# Fitting a nanobody to peptide deformylase

The target was peptide deformylase, the bacterial enzyme that removes the formyl group from the N-terminal methionine of new proteins. The site was a patch of loops bordered by helices and strands, mixing acidic and hydrophobic side chains.

Target sequence: MSLLNIRVYPDPILKEKIPESNIADEQLIKYFKIMPEIMYDNNGAGLAAPQIGIKERIITLDVGDGLLFMINPIIVEKSKEEETDEEGCLSVPGTYLDIIRSKSVTVEYYDEKLKKRSKKLKELAARAVQHEIDHLNGIIILDRVDRKTRLKAEMEYMDYIKKRY

Starting nanobody (122 residues): EVQLQASGGGLVQAGGSLRLSCAASGSNFLITSWAWYRQSPGKERELVAKSSPRGTEYADSVKGRFTISNDAAKNTVDLQMNSLKPEDTAVYYCNAELAILLARRRSGSNVWGQGTQVTVSS

A model of the two together, with the target as the first chain:
């Protein structure tokens, strides 16, 4: 039952573009305690707030370099160099797809102390942050592949979910 | 494809020490937690020690005698076993859980090494 708090496809929240979070809202700080626990309990390298039903532009990441907590993350620069690699997602369990991402990105955001930060991320961290920011924009990995690949993956996913329930 | 290779087992007298090691190999993976399990003849496999972002966890029977440690740069985990007892005799298995974002369809997110025998004589 590790997915009790995780929203899964086709939950409509996963398709919503989340509005900018209000930095003055002190409720945002509570998510710094909640989101990392859920991320780690589910073997996540990242988590976006909509994946747990929260309509805030908040993500967490940990690709082995320590926890990052980002409010209103915005990619301000992307490398031209790209890499295709397999991605899974907590919100599309059992599905793995080849996804193209930029190899490095620069992200501006507010941290858990509501302080503005800018950080260049590479390799695994770049992939992870692009994946999580997609969730804030209502984009999942099924949206990042061609129609034929998507239809096949959806059929396999629905069969996978049926067998589990 | 991610593979785990365990080593360091063998025969030791009661009261002695052994250090088990496990190394992960492959490409484009991220390990989120490590564990050591053991299985004695006629018994179910049991958790011995786990290391994760939430901290370390030990079976009651090994607390204070065994220490789990890992090296993220080398993708290795060790189990230092001190004050060994005949009851610690078992096949020891390392286990790794991979981040779901970077898990591979073929290997999945939960990877097991082959066992290594530890035998503690009186």
């Amino acid at each position: 039952m590790s997915l009790l708090n995780i929203r899964v496809y086709p939950d409509p929240i996963l398709k919503e573009k989340i509005p900018e979070s209000n930095i003055a809202d002190e409720q945002l700080i509570k998510y710094f305690k909640i989101m990392p626990e859920i991320m780690y309990d589910n073997n996540g390298a990242g988590l976006a707030a909509p994946q747990i039903g929260i309509k805030e532009r908040i993500i967490t990441l940990d690709v082995g370099d320590g926890l990052l907590f980002m409010i209103n993350p915005i990619i301000v620069e992307k490398s031209k160099e790209e890499e295709t690699d397999e991605e899974g997602c907590l919100s599309v369990p059992g599905t793995y797809l080849d996804i193209i991402r930029s190899k490095s990105v620069t992200v501006e955001y507010y941290d858990e102390k509501l302080k503005k930060r800018s950080k260049k991320l590479k390799e695994l961290a770049a992939r992870a942050v692009q994946h999580e920011i997609d969730h804030l924009n209502g984009i999942i990995i099924l949206d990042r592949v061609d129609r034929k690949t998507r239809l096949k993956a959806e059929m396999e996913y629905m069969d996978y979910i049926k067998k589990r329930y | 494809e991610v593979q785990l290779q365990a080593s360091g087992g063998g025969l030791v007298q009661a009261g002695g020490s052994l250090r088990l090691s496990c190394a992960a190999s492959g490409s484009n993976f991220l390990i989120t937690s490590w564990a050591w399990y053991r299985q004695s003849p006629g018994k179910e496999r049991e958790l011995v020690a786990k290391s994760s972002p939430r901290g370390t966890e030990y079976a009651d029977s090994v607390k204070g005698r065994f220490t789990i440690s890992n090296d993220a740069a080398k993708n290795t985990v060790d189990l230092q076993m001190n004050s060994l007892k005949p009851e610690d005799t078992a096949v020891y298995y390392c286990n790794a859980e991979l981040a779901i974002l970077l898990a591979r369809r073929r290997s999945g997110s939960n990877v097991w090494g082959q066992g290594t025998q530890v035998t503690v004589s009186s």

All structures and outcomes here were computed, and none of the effects on binding has been measured. Numbering runs sequentially along each chain, without antibody conventions.

In the starting model, CDR3 made most of the contacts. Its Ile100 and Leu101 formed main-chain hydrogen bonds with target Asn43 and Gly88, respectively, and its Arg104 paired with target Asp85. CDR1 reached target Asn43, Val63 and Asp85, while CDR2 met the helix carrying Glu37, Tyr40 and Asp41. Each round made substitutions in the incumbent, the best design up to that point.

## Round 1

I100V, in CDR3, left the modelled interface essentially unchanged. Like isoleucine, valine made the main-chain hydrogen bond to target Asn43 and lay against Asn43, Cys89 and Leu90; it also touched Gly88. Both are β-branched and hydrophobic, and the extra carbon of isoleucine appeared dispensable. The starting design remained the incumbent.

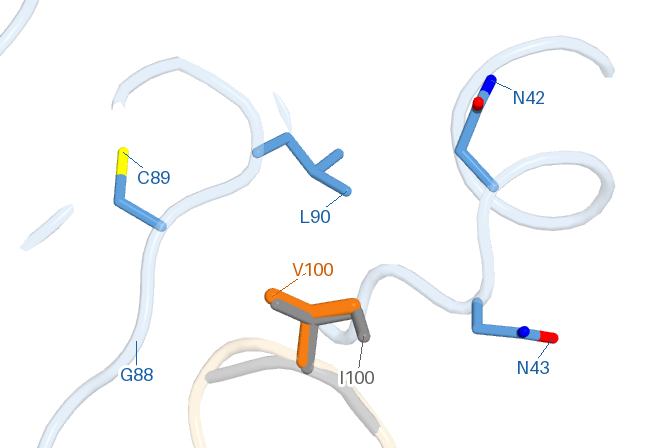
I100V is shown with the old side chain in gray, the new in orange, and target residues including Asn43, Cys89 and Leu90 in blue. Dashes in these pictures mark polar contacts in a single prediction; the text counts only contacts that most of the models share.

## Round 2

With L98V, also in CDR3, the modelled interface was about as good as before. Leucine had only grazed target Asn43, whereas valine hydrogen-bonded to it through its main chain. That bond brought no evident gain, and the substitution was not kept.

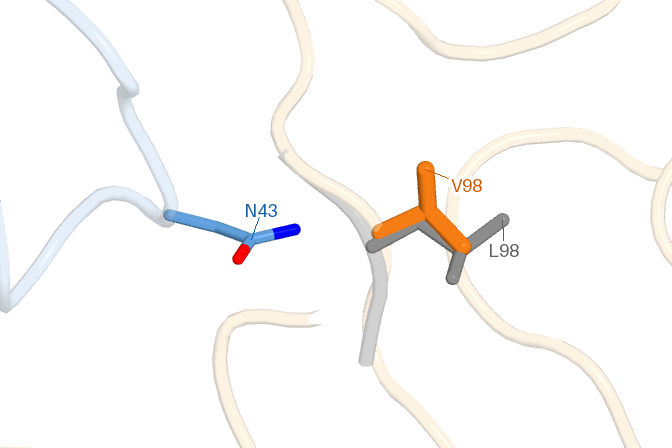
L98V is shown beside target Asn43.

## Round 3

N28H and L30N in CDR1 were combined with E97Y in CDR3, and the modelled interface deteriorated. Binder Asn28 had hydrogen-bonded to target Asp85, but histidine only brushed Glu83 and Asp85. Asn30 still met target Val63, now offering a polar amide to a hydrophobic partner. Tyr97 rested on target Asn43 as glutamate had.

Elsewhere, binder Arg54 gained contact with target Tyr40, and binder Arg105 a main-chain hydrogen bond to target Glu86. The CDR1 changes plausibly outweighed these gains, though no substitution was isolated. All three were dropped.

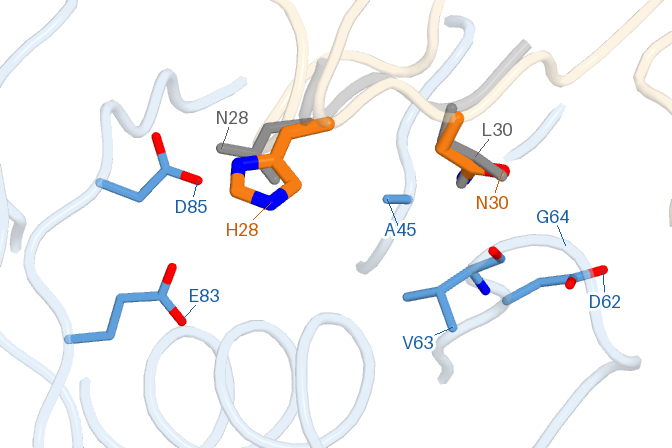
L30N and N28H are shown near target Val63, Glu83 and Asp85.

## Round 4

Making I100S, L101F and R104Q together in CDR3 caused the modelled interface to deteriorate sharply. The variant could not be placed reliably, so its contacts were unknown. Serine removed hydrophobic bulk that had faced target Cys89 and Leu90, and glutamine removed the charge paired with target Asp85. Phenylalanine put a rigid ring where leucine had nestled among target Ala45, Glu87, Ala128 and His131. Any of these could have been responsible, and none was retained.

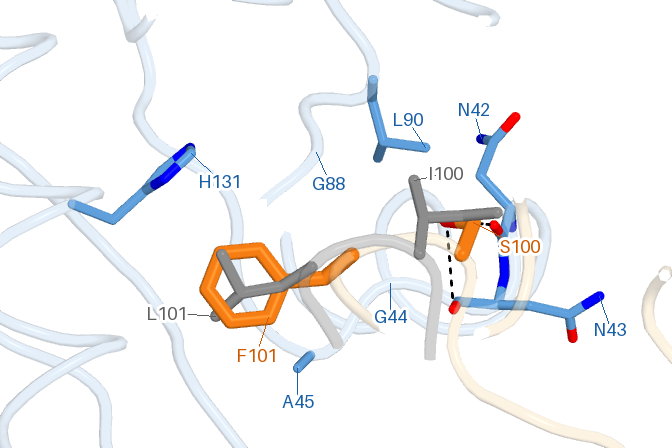
L101F and I100S are shown among target Asn43, Ala45, Gly88, Leu90 and His131.

## Round 5

The CDR3 pair I100T and R104Y made the modelled interface far worse, again leaving no trustworthy pose. Threonine has nearly the shape of the tolerated valine, but would bring a hydroxyl toward target Cys89 and Leu90. Tyrosine cannot reproduce the salt bridge to target Asp85. Polarity at binder position 100, lost charge at 104, or both may have been the cause. The incumbent stood.

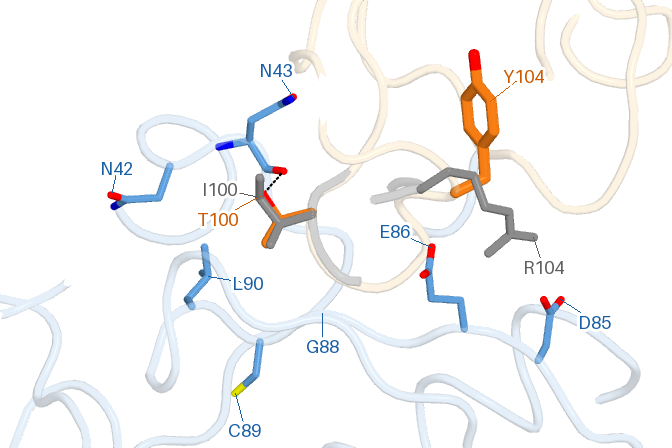
I100T and R104Y are shown with target Asn43, Asp85, Glu86, Cys89 and Leu90.

## Round 6

T32N in CDR1, with I100V and L102F in CDR3, improved the modelled interface greatly. Binder Leu102 had reached only target Leu124, whereas phenylalanine spread across Ala45, Val63, Leu124 and Arg127. A broad ring suits such a surface of small hydrophobic groups and an arginine's long side chain. Binder Asn32 preserved threonine's hydrogen bond to target Asn43 and also nestled against it, while Val100 behaved as in round 1.

Since I100V alone had been neutral, the gain probably came from Phe102, Asn32 or both. This variant became the incumbent.

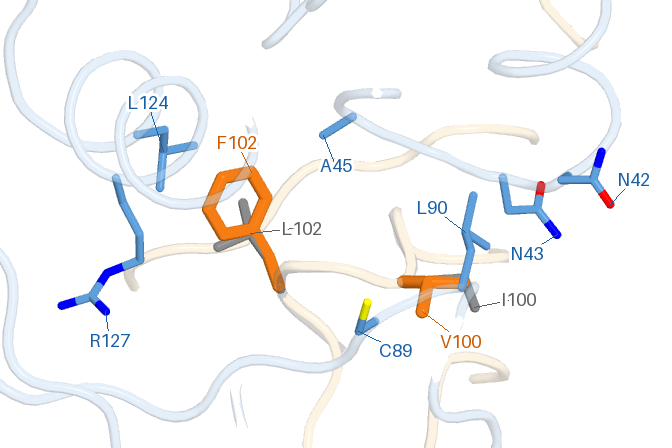
I100V and L102F are shown against target Asn43, Ala45, Cys89, Leu90, Leu124 and Arg127.

## Round 7

When R54G in CDR2 accompanied the reversion F102L, the modelled interface deteriorated severely. Binder Arg54 had lain against target Asp41 and formed a salt bridge with it; glycine made no persistent contact. Leu102 retreated to target Leu124 alone. Both an ion pair and hydrophobic coverage had gone, in unknown shares of the loss, and the incumbent was kept.

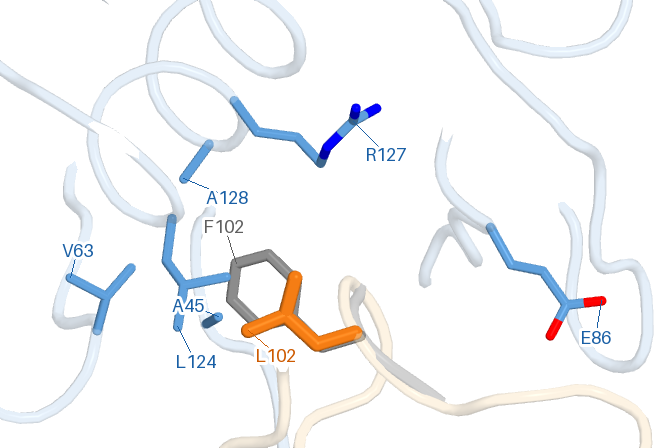
F102L is shown facing target Ala45, Val63, Leu124 and Arg127.

## Round 8

L101F with F102S produced a large deterioration in the modelled interface, and no dependable pose emerged. Moving the ring one place along CDR3 may have crowded the space by target Ala128 and His131, while serine was probably too small and polar to cover Val63 and Leu124. Neither substitution went forward.

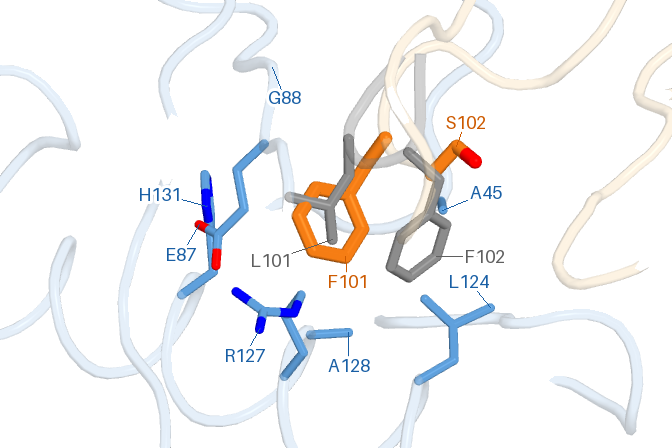
L101F and F102S are shown near target Ala45, Leu124, Arg127, Ala128 and His131.

## Round 9

N32Q was paired with F102L, and the modelled interface became much worse. The longer Gln32 still touched target Asn43, but hydrogen-bonded to the backbone of Gly44 instead. Leu102 again reached only target Leu124, and binder Val100 lost contact with target Gly88. Both F102L variants had now fared badly, which pointed to the ring's value, although each carried a second change. The incumbent held.

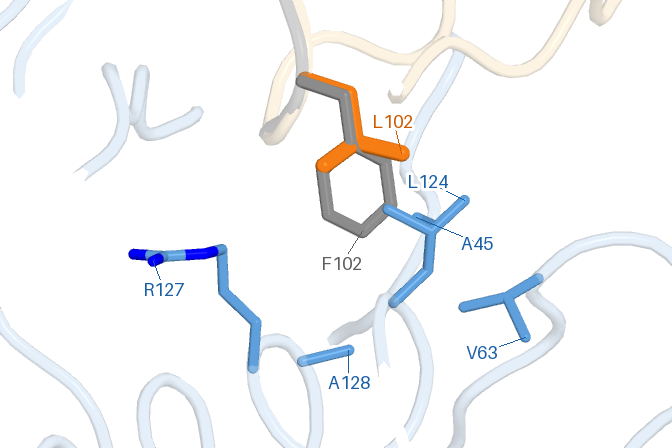
F102L is shown with target Ala45, Val63, Leu124, Arg127 and Ala128.

## Round 10

L98V and R104K together improved the modelled interface. Binder Val98 again replaced a glancing contact with a main-chain hydrogen bond to target Asn43. Lys104 kept arginine's salt bridge to target Asp85 and its contact with Glu86, as suits a cation beside an acidic strand.

L98V had been neutral in the starting design, so the benefit could have come from lysine, the combination or the altered background. The contacts did not settle this. Both substitutions entered the incumbent.

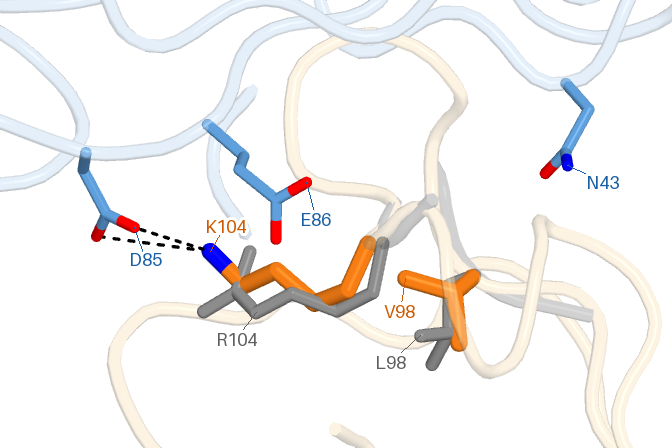
R104K and L98V are shown with target Asn43, Asp85 and Glu86.

## Round 11

The modelled interface improved with the single CDR3 substitution E97Q. The contacts did not explain why: glutamate had hydrogen-bonded to target Asn43 in the incumbent, and glutamine scarcely reached it. Shedding a negative charge near an acidic site may have helped. E97Y had also removed that charge in round 3, but its companions could have masked any benefit. Gln97 was carried forward.

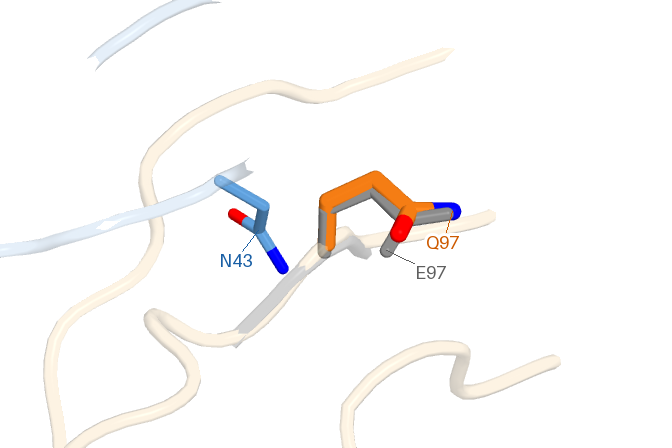
E97Q is shown next to target Asn43.

## Round 12

L101Y alone caused a steep deterioration in the modelled interface. Tyrosine kept the main-chain bond to target Gly88 and the contact with His131, but left Ala45, Glu87 and Ala128. It reached instead to Gly46, Cys89, Leu90 and Glu132, hydrogen-bonding to Gln51, Glu132 and the Gly46 backbone.

Meanwhile, binder Ala99 lost target Ala45 and binder Val100 lost target Gly88. The ring apparently found its new partners at the expense of the loop's fit, a reading consistent with both L101F variants. Leucine stayed.

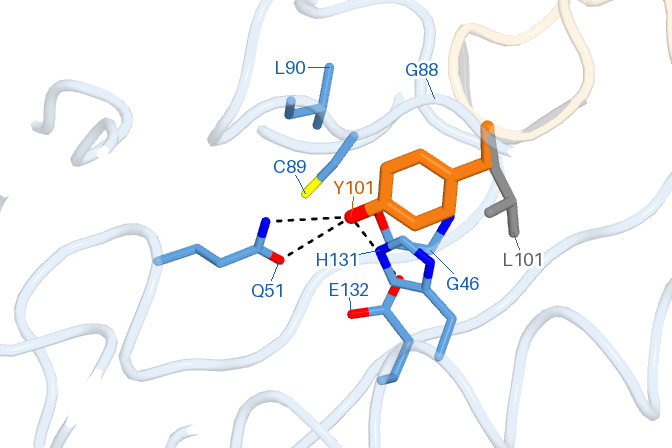
L101Y is shown among target Gly46, Gln51, Gly88, His131 and Glu132.

## Round 13

With L30F in CDR1 and G108I in CDR3, the modelled interface deteriorated greatly. Phe30 retained leucine's contact with target Val63 and added Gly64. Binder Gly108 had skimmed target Tyr96, while isoleucine found no lasting partner.

Binder Asn32 gained side-by-side contact with target Asn43 but lost a hydrogen bond to its backbone, and binder Leu101 lost target Ala45. The larger ring, or the loss of glycine's flexibility, may have shifted the loops. Both substitutions were discarded.

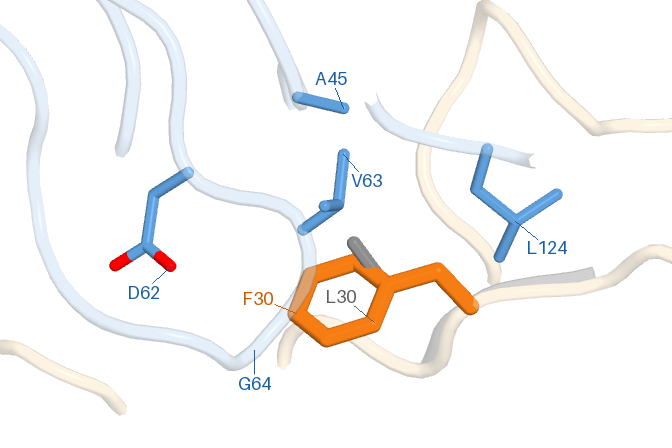
L30F is shown near target Asp62, Val63 and Gly64.

## Round 14

L30H in CDR1, plus A99V and K104Q in CDR3, left the modelled interface far poorer, with no reliable placement of the binder. Histidine offered a more polar partner to target Val63, valine added bulk where alanine had met target Ala45, and glutamine gave up the charge facing target Asp85. Their effects could not be separated, and the incumbent remained.

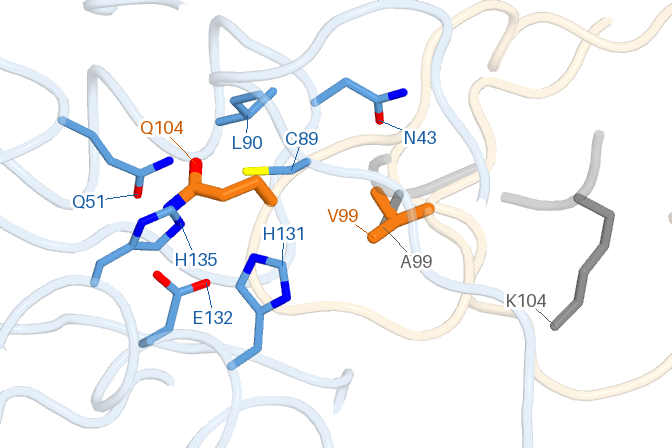
The variant with K104Q and A99V is overlaid on the earlier design's pose, with target residues including Asn43, Gln51, His131 and Glu132.

## Round 15

A99V combined with F102M also brought a severe deterioration of the modelled interface, and the pose was again uncertain. Valine's branch may not have fitted beside target Ala45, as in round 14. Methionine, though hydrophobic, lacks the flat face that had spanned target Ala45, Val63, Leu124 and Arg127. Neither was tested alone, and neither was kept.

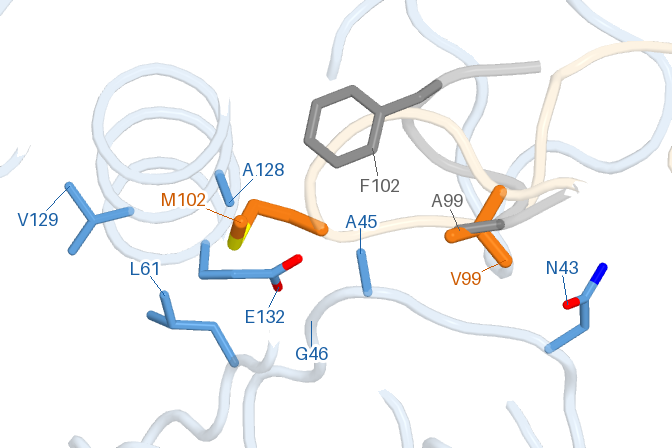
The variant with F102M and A99V is superposed on the earlier design's pose, near target Ala45, Gly46, Leu61 and Ala128.

## The resulting design

The best design was the incumbent from round 11, carrying T32N, E97Q, L98V, I100V, L102F and R104K. Its modelled interface was confidently predicted and greatly improved over the start.

Final sequence: EVQLQASGGGLVQAGGSLRLSCAASGSNFLINSWAWYRQSPGKERELVAKSSPRGTEYADSVKGRFTISNDAAKNTVDLQMNSLKPEDTAVYYCNAQVAVLFAKRRSGSNVWGQGTQVTVSS

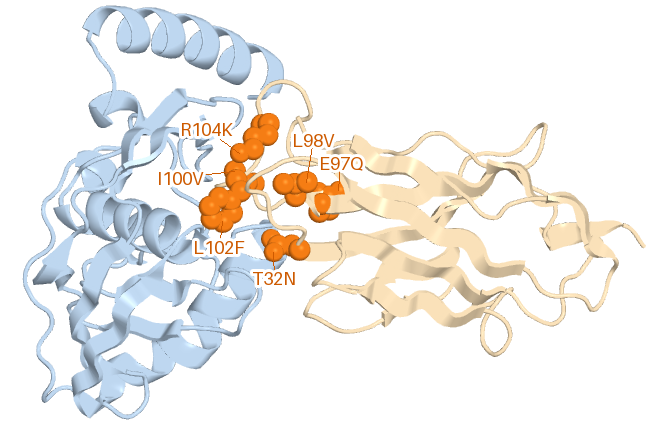
The final complex is shown with the target in pale blue, the binder in pale orange and the substituted side chains as orange spheres.

## What the target wants

The predictions favored a closely fitted hydrophobic stretch in CDR3, held by main-chain hydrogen bonds to target Asn43 and Gly88. That meant a small alanine at binder position 99, valine or isoleucine at 100, leucine at 101, and phenylalanine at 102 covering target Ala45, Val63, Leu124 and Arg127.

Around this core, the best model placed positive charges against the target's acids: binder Lys104 at Asp85, Arg54 at Asp41 and Arg105 at Glu156. Binder Asn28 hydrogen-bonded to target Glu83 and Asp85, Asn32 engaged the Asn43–Gly44 loop, and Leu30 covered Val63. At binder position 97, neutral glutamine was preferred to glutamate.

The clearest thing to avoid was tyrosine at 101, despite its added hydrogen bonds. The predictions also disfavored designs with phenylalanine at 101, valine at 99, polar residues at 100, no ring at 102, no charge at 104, or replacements for Leu30, though these lessons came from combined substitutions and were less certain.